Binder edits against an archaeal VapC9 PIN-like domain protein

The binder covers a largely helical surface of the target, an archaeal VapC9 PIN-like domain-containing protein, where nonpolar side chains and glycines lie among charged residues and neighbouring loops. It is a 66-residue minibinder that meets this surface with two helices. Every structure and outcome here is computed, and none comes from a binding measurement.

Target sequence: MRREEIIVDTNALLIPGKFGIDIFEELERLGYRHVIVPKMVVNELKKLREREGEGESEDEGEGKGGGPKLTGKEKMAANVGYSLLQKYVDITISEQEHRSGYNRLRCTVTIEEGEKKGEKGEWMTDELIIALAAERKAAVLTNDRELRTKLSESGIVTVYLRGRNRLDETFS

Starting binder sequence: QHSSSSEDEDEKLFIAKFYLRMAAKKTKRLTSLMKSPDYDEEEFREELEDLREAIEDLIQFLKENQ

Co-folded model of the target and the binder:
């Protein structure tokens, strides 16, 4: 059965800034045609971009690696992830409008609204991702061990960062 | 946001470095393709186009954040 769609979580969008990997190129390489980014994930990413000088002891011995203090590493990774996300979303919109001849394996990337089913609909992000993946029969890109375990228990294919330099699938 | 230009510059530089790193990876890949005994001109052209796009990503980012 061909996998066509993949859902990304918030930590996945931090991979580009943390490890220097264009996750969307990697997902294309793995054969995915459509990347789904839940709006809830985008909102979490925005919160990471807006965190201010908490200045917590983030093991501040890393002075050489980070110019900014604590908020720097995650905030910077969130900024890269957001910039990259917007670029691919803009490309997807442009290609839908013009039917570009440039379509070499480029996956589409969309931000999808959360489904407000149960009115009290306060989804935890993990719950939303699991439910959406089951409904769409989609894979999930995540590096969160707890989420990967839940997805494996539900028979959902996961993609994860391997060796800090590439994405790979798991078929538990 | 002009009053905190130092932090703003650090954020812009960090993103720009990401895009530059993507271009550098593609340049390395092009070099490897040229050295390959299985050289494929079509594959090389595709990677060259990918490099051009990576460079344009960096340029566009810098224009938008001048």
């Amino acid at each position: 059965m061909r996998r066509e769609e993949i859902i990304v979580d918030t930590n996945a969008l931090l991979i580009p800034g943390k490890f220097g990997i264009d996750i969307f190129e990697e997902l294309e390489r793995l054969g995915y045609r459509h990347v789904i980014v839940p709006k809830m994930v985008v909102n979490e990413l925005k919160k990471l971009r807006e965190r201010e000088g908490e200045g917590e002891s983030e093991d501040e011995g890393e002075g050489k690696g980070g110019g900014p203090k604590l908020t720097g590493k995650e905030k910077m990774a969130a900024n890269v992830g957001y910039s990259l996300l917007q670029k691919y979303v803009d490309i997807t919109i442009s290609e839908q409008e013009h039917r570009s001849g440039y379509n070499r394996l480029r996956c589409t990337v969309t931000i999808e609204e959360g489904e407000k089913k149960g009115e009290k609909g306060e989804w935890m992000t993990d719950e939303l991702i699991i439910a959406l993946a089951a409904e769409r029969k989609a894979a999930v890109l995540t590096n969160d061990r707890e989420l990967r375990t839940k997805l494996s228990e539900s028979g959902i294919v996961t993609v994860y960062l391997r060796g800090r330099n590439r994405l790979d699938e798991t078929f538990s | 946001q002009h009053s905190s230009s130092s932090e703003d510059e650090d954020e812009k530089l960090f993103i720009a470095k990401f895009y530059l790193r993507m271009a550098a990876k593609k340049t390395k890949r092009l070099t490897s393709l040229m050295k390959s005994p299985d050289y494929d001109e079509e594959e090389f052209r595709e990677e060259l186009e990918d490099l051009r796009e990576a460079i344009e990503d960096l340029i566009q980012f810098l224009k938008e954040n001048q």

All edits are to the binder, and each variant is built from, and compared with, the best design so far.

1. E11S shortens a helix 1 glutamate that forms a salt bridge with target K75 and lies against M76. The edit is predicted to be harmless, with no real gain, and is not kept. Serine hydrogen-bonds to target N79 instead, which may offset the lost contacts.

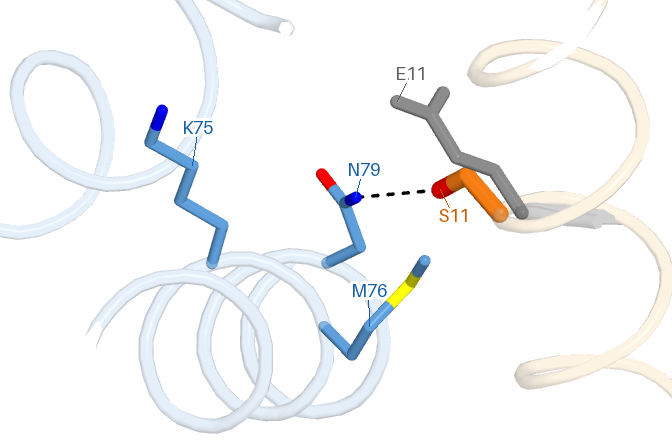
E11S near target K75, M76 and N79, with the old side chain gray, the new one orange and target residues blue. These views use one predicted model apiece and draw its polar contacts as dashes; the discussion ignores those that don't recur across predictions.

2. F18L and E49D come together. In helix 1, F18 rests on target P16, G20, V80 and L84; in helix 2, E49 only grazes target Y102. The variant underperforms badly in silico, with no reliable placement on the target. Leucine may be too small to cover the nonpolar patch, though E49D could contribute.

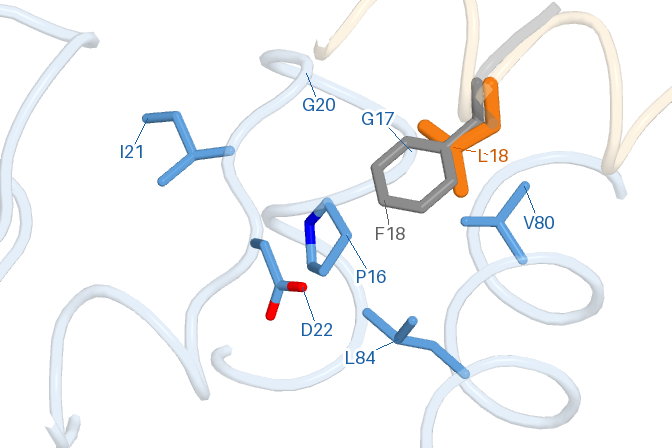
F18L among target P16, G20, V80 and L84.

3. F61Y adds a hydroxyl to a helix 2 ring that just brushes target S83. A weaker binder is expected. Tyrosine makes no lasting target contact, but losing so faint a touch hardly explains the result.

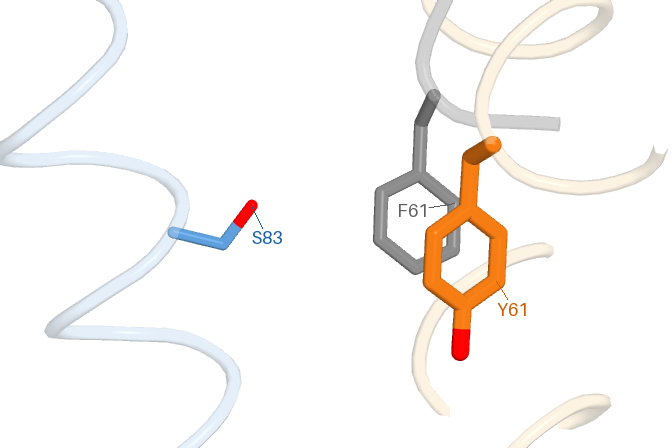
F61Y beside target S83.

4. F14R replaces a helix 1 ring lying over target G17, M76 and V80, while D50N neutralizes a helix 2 aspartate paired with target R104. Together they are predicted to be very harmful, and the binding mode becomes uncertain. Placing a charge on a nonpolar patch is a plausible cause, although the edits are not separated.

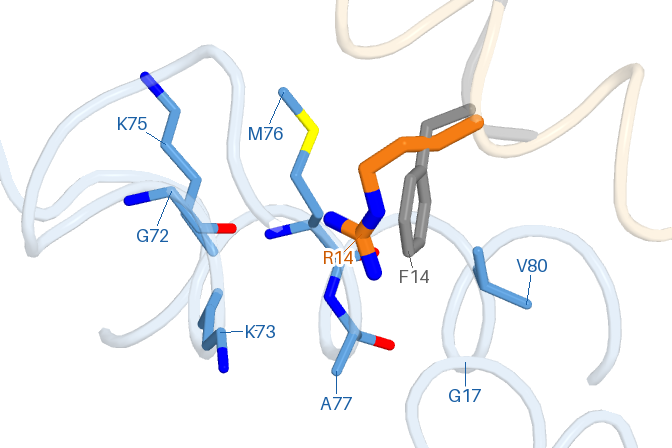
F14R near target G17, M76 and V80, with the variant laid onto the earlier design's pose.

5. K25M and E53W alter a helix 1 lysine that hydrogen-bonds to the backbone of target G20 and a helix 2 glutamate that pairs with target R106. This variant is expected to bind far more weakly, and has no dependable docked position. Methionine cannot donate lysine's hydrogen bond, and tryptophan may be too bulky; either could be responsible.

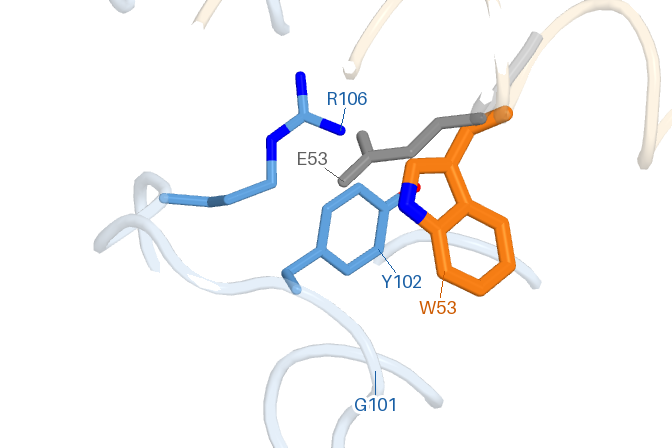
E53W near target G101, Y102 and R106.

6. I15V trims one carbon from a helix 1 side chain nestled against target N79 and V80. It outperforms the starting design in silico and is carried forward. Valine touches the same residues, so the contacts leave the gain unexplained; the smaller side chain may simply seat more comfortably.

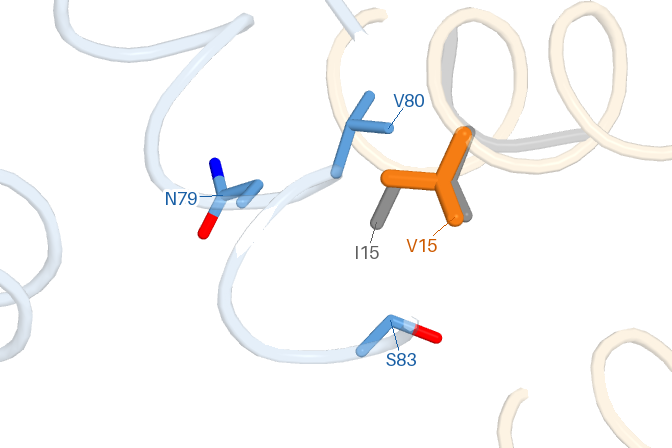
I15V beside target N79, V80 and S83.

7. Y19N removes a helix 1 ring that leans on and hydrogen-bonds to target S83, and D50E lengthens the acid paired with target R104. The prediction is a much weaker binder with no well-defined placement. Glutamate preserves the charge, so suspicion falls more on asparagine's short reach, though neither edit is tried alone.

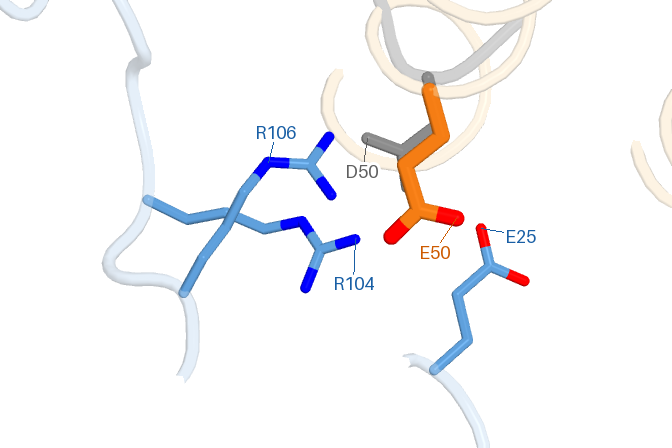
D50E near target E25, R104 and R106, with the variant laid onto the earlier design's pose.

8. R21F changes a helix 1 arginine lying against target G20, and D57N changes a helix 2 aspartate that contacts and forms a salt bridge with target K87. In silico the pair underperforms severely, leaving the complex uncertain. Asparagine gives up the charge pairing, and a rigid ring may suit the exposed target backbone less well than arginine does.

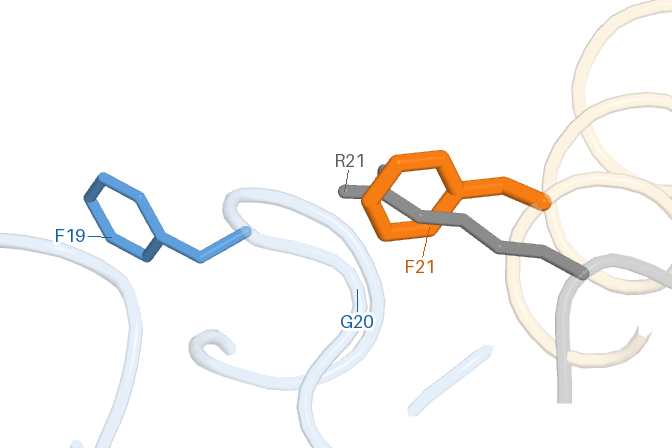
R21F beside target F19 and G20.

9. F14L and R21Q shrink two helix 1 residues: the ring over target G17, M76 and V80, and the arginine against target G20. The combination is predicted to be highly harmful, and no convincing complex emerges. Leucine stays nonpolar, so this patch may need a broad, flat ring, unless the loss of arginine accounts for the drop.

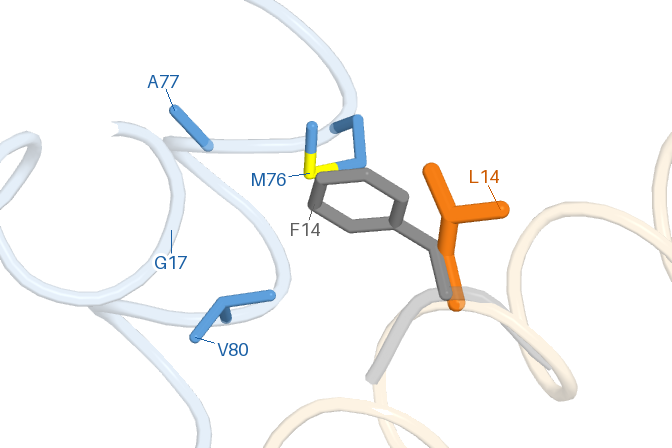
F14L near target G17, M76, A77 and V80.

10. R21E reverses the charge next to target G20, while F61H puts a smaller, polar ring where the binder skims target S83. Much weaker binding is expected, with no trustworthy placement. Backbone carbonyls in this part of the target would plausibly prefer arginine to an acid, but histidine may share the cost.

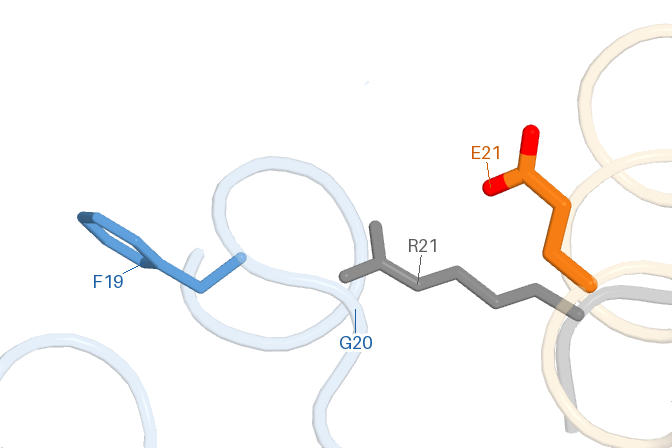
R21E beside target F19 and G20.

11. L20F enlarges a helix 1 residue that has no consistent contact with the target. The variant performs about the same in silico and is not adopted. Phenylalanine also stays clear of the target, which probably explains the lack of effect.

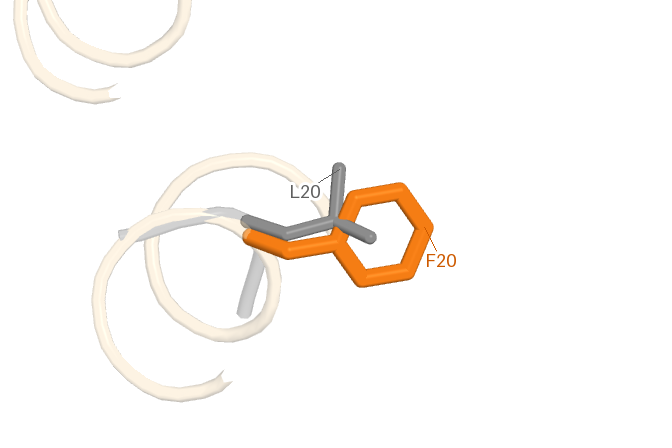
L20F, with no target residue close enough to be drawn.

12. M22Q replaces a helix 1 methionine resting on target G20 and D22, and E46Q neutralizes a helix 2 glutamate with no regular target contact. The pair is predicted to be helpful, and both edits join I15V in the best design so far. Binder Q22 hydrogen-bonds to the backbone of target G20, while Q46 lightly touches target Y102, N103 and R104. An amide seems well suited to the polar loop around G20, but the gain cannot be assigned to one edit.

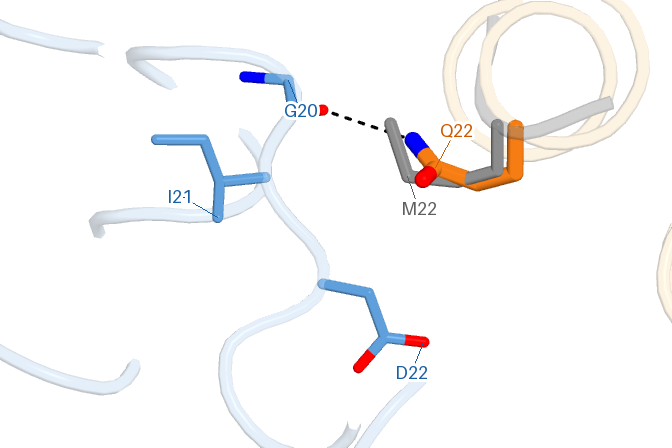
M22Q beside target G20, I21 and D22.

13. K26Q takes the charge from a helix 1 lysine paired with target E25, and Q46N shortens the glutamine skirting target Y102, N103 and R104. The variant underperforms by a wide margin in silico. Neither new residue holds a target contact, although binder E53 gains a salt bridge with target R104. Losing the pairing with E25 is the likelier cause, since the contacts at position 46 are faint.

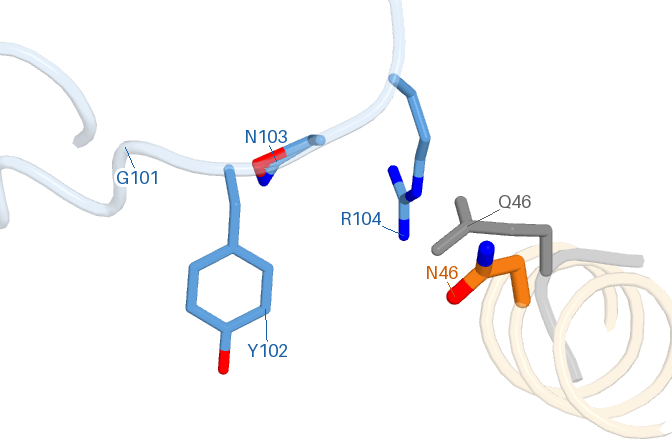
Q46N near target Y102, N103 and R104.

14. F61M swaps the ring that grazes target S83 for a flexible nonpolar chain. This edit is predicted to be harmful. Methionine grazes S83 too, so target contacts do not explain it. Since tyrosine also underperforms in silico, phenylalanine may matter for the binder's own fold.

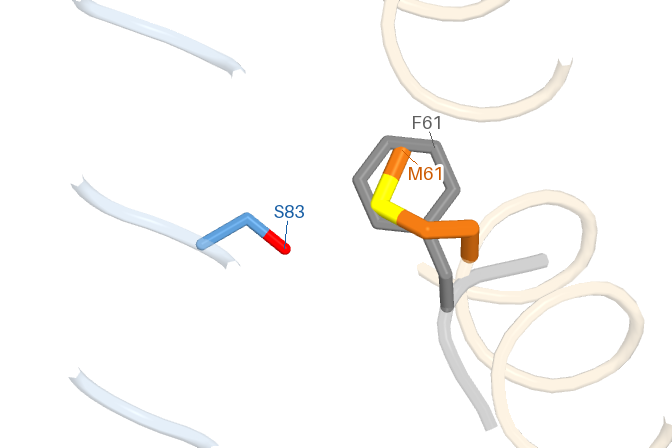
F61M beside target S83.

15. Q22Y and D50I replace the glutamine bonded to the backbone of target G20 and the aspartate paired with target R104. The result is expected to be a far weaker binder, and its position on the target is unresolved. Tyrosine may crowd the G20 loop, and β-branched isoleucine offers R104 no polar partner.

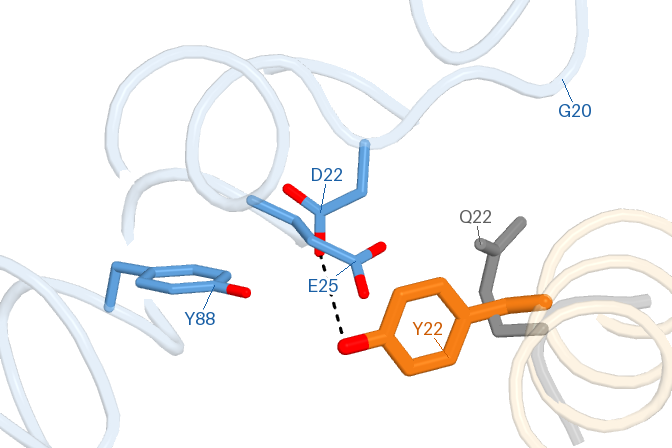
Q22Y near target G20, D22, E25 and Y88.

16. Q22T alone shortens the side chain that hydrogen-bonds to the backbone of target G20. It underperforms heavily in silico. Threonine loses that bond and makes only a glancing contact with target E25. Both methionine and glutamine reach G20, suggesting that this position needs a long, unbranched stem.

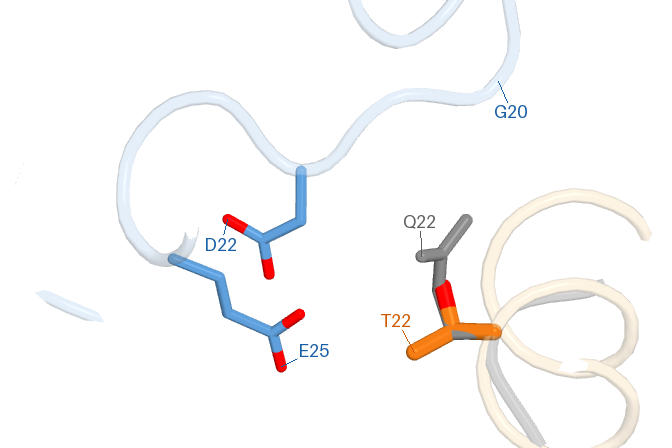
Q22T near target G20, D22 and E25.

17. D50Q and E53F remove two helix 2 acids, which form salt bridges with target R104 and R106, respectively. The variant is expected to be a stronger binder, and both edits are kept. Q50 has no persistent target contact, but F53 settles against target Y102 and R104, and binder D57 gains a salt bridge with R104. Ring contact with tyrosine and arginine, plus the new pairing, may outweigh the lost bridges. An acid at position 50 thus appears dispensable in this setting, and the earlier drop with E53W may reflect its greater bulk or the accompanying K25M.

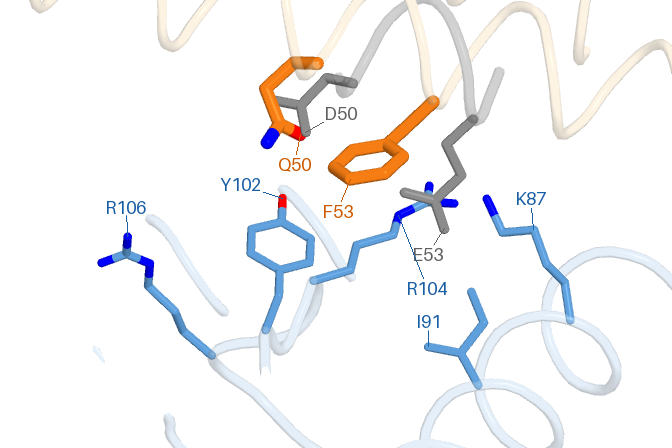
E53F and D50Q near target K87, Y102, R104 and R106.

The best design overall is variant 17, carrying I15V, M22Q, E46Q, D50Q and E53F. It far outperforms the starting design in silico, and its interface is predicted with confidence.

Final binder sequence: QHSSSSEDEDEKLFVAKFYLRQAAKKTKRLTSLMKSPDYDEEEFRQELEQLRFAIEDLIQFLKENQ

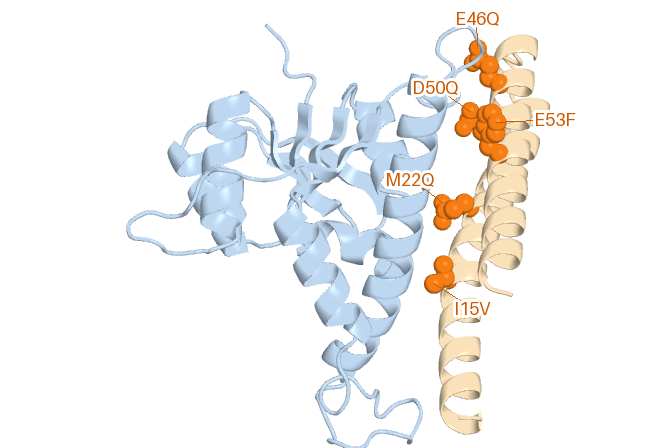
The final complex, with the target pale blue, the binder pale orange and side chains that differ from the start shown as orange spheres.

For this target, the predictions favor a nonpolar centre on helix 1: phenylalanines at binder positions 14 and 18 covering target P16, M76, V80 and L84, and a compact valine at 15 against target N79 and V80. Around it they favor long polar side chains. Binder Y19 bonds to target S83, binder R21, Q22 and K25 bond to the backbone of target F19 or G20, and binder K26 pairs with target E25. Position 11 accepts either glutamate or serine.

On helix 2, they favor phenylalanine at 53 against target Y102 and R104, an acid at 57 serving target K87 and R104, and glutamines at 46 and 50, though these two contribute little direct contact. The clearest edits to avoid are threonine at 22 and tyrosine or methionine at 61. The predictions also discourage shrinking the rings at 14, 18 and 19 or removing the charges at 21, 25, 26 and 57, but that evidence comes only from paired edits.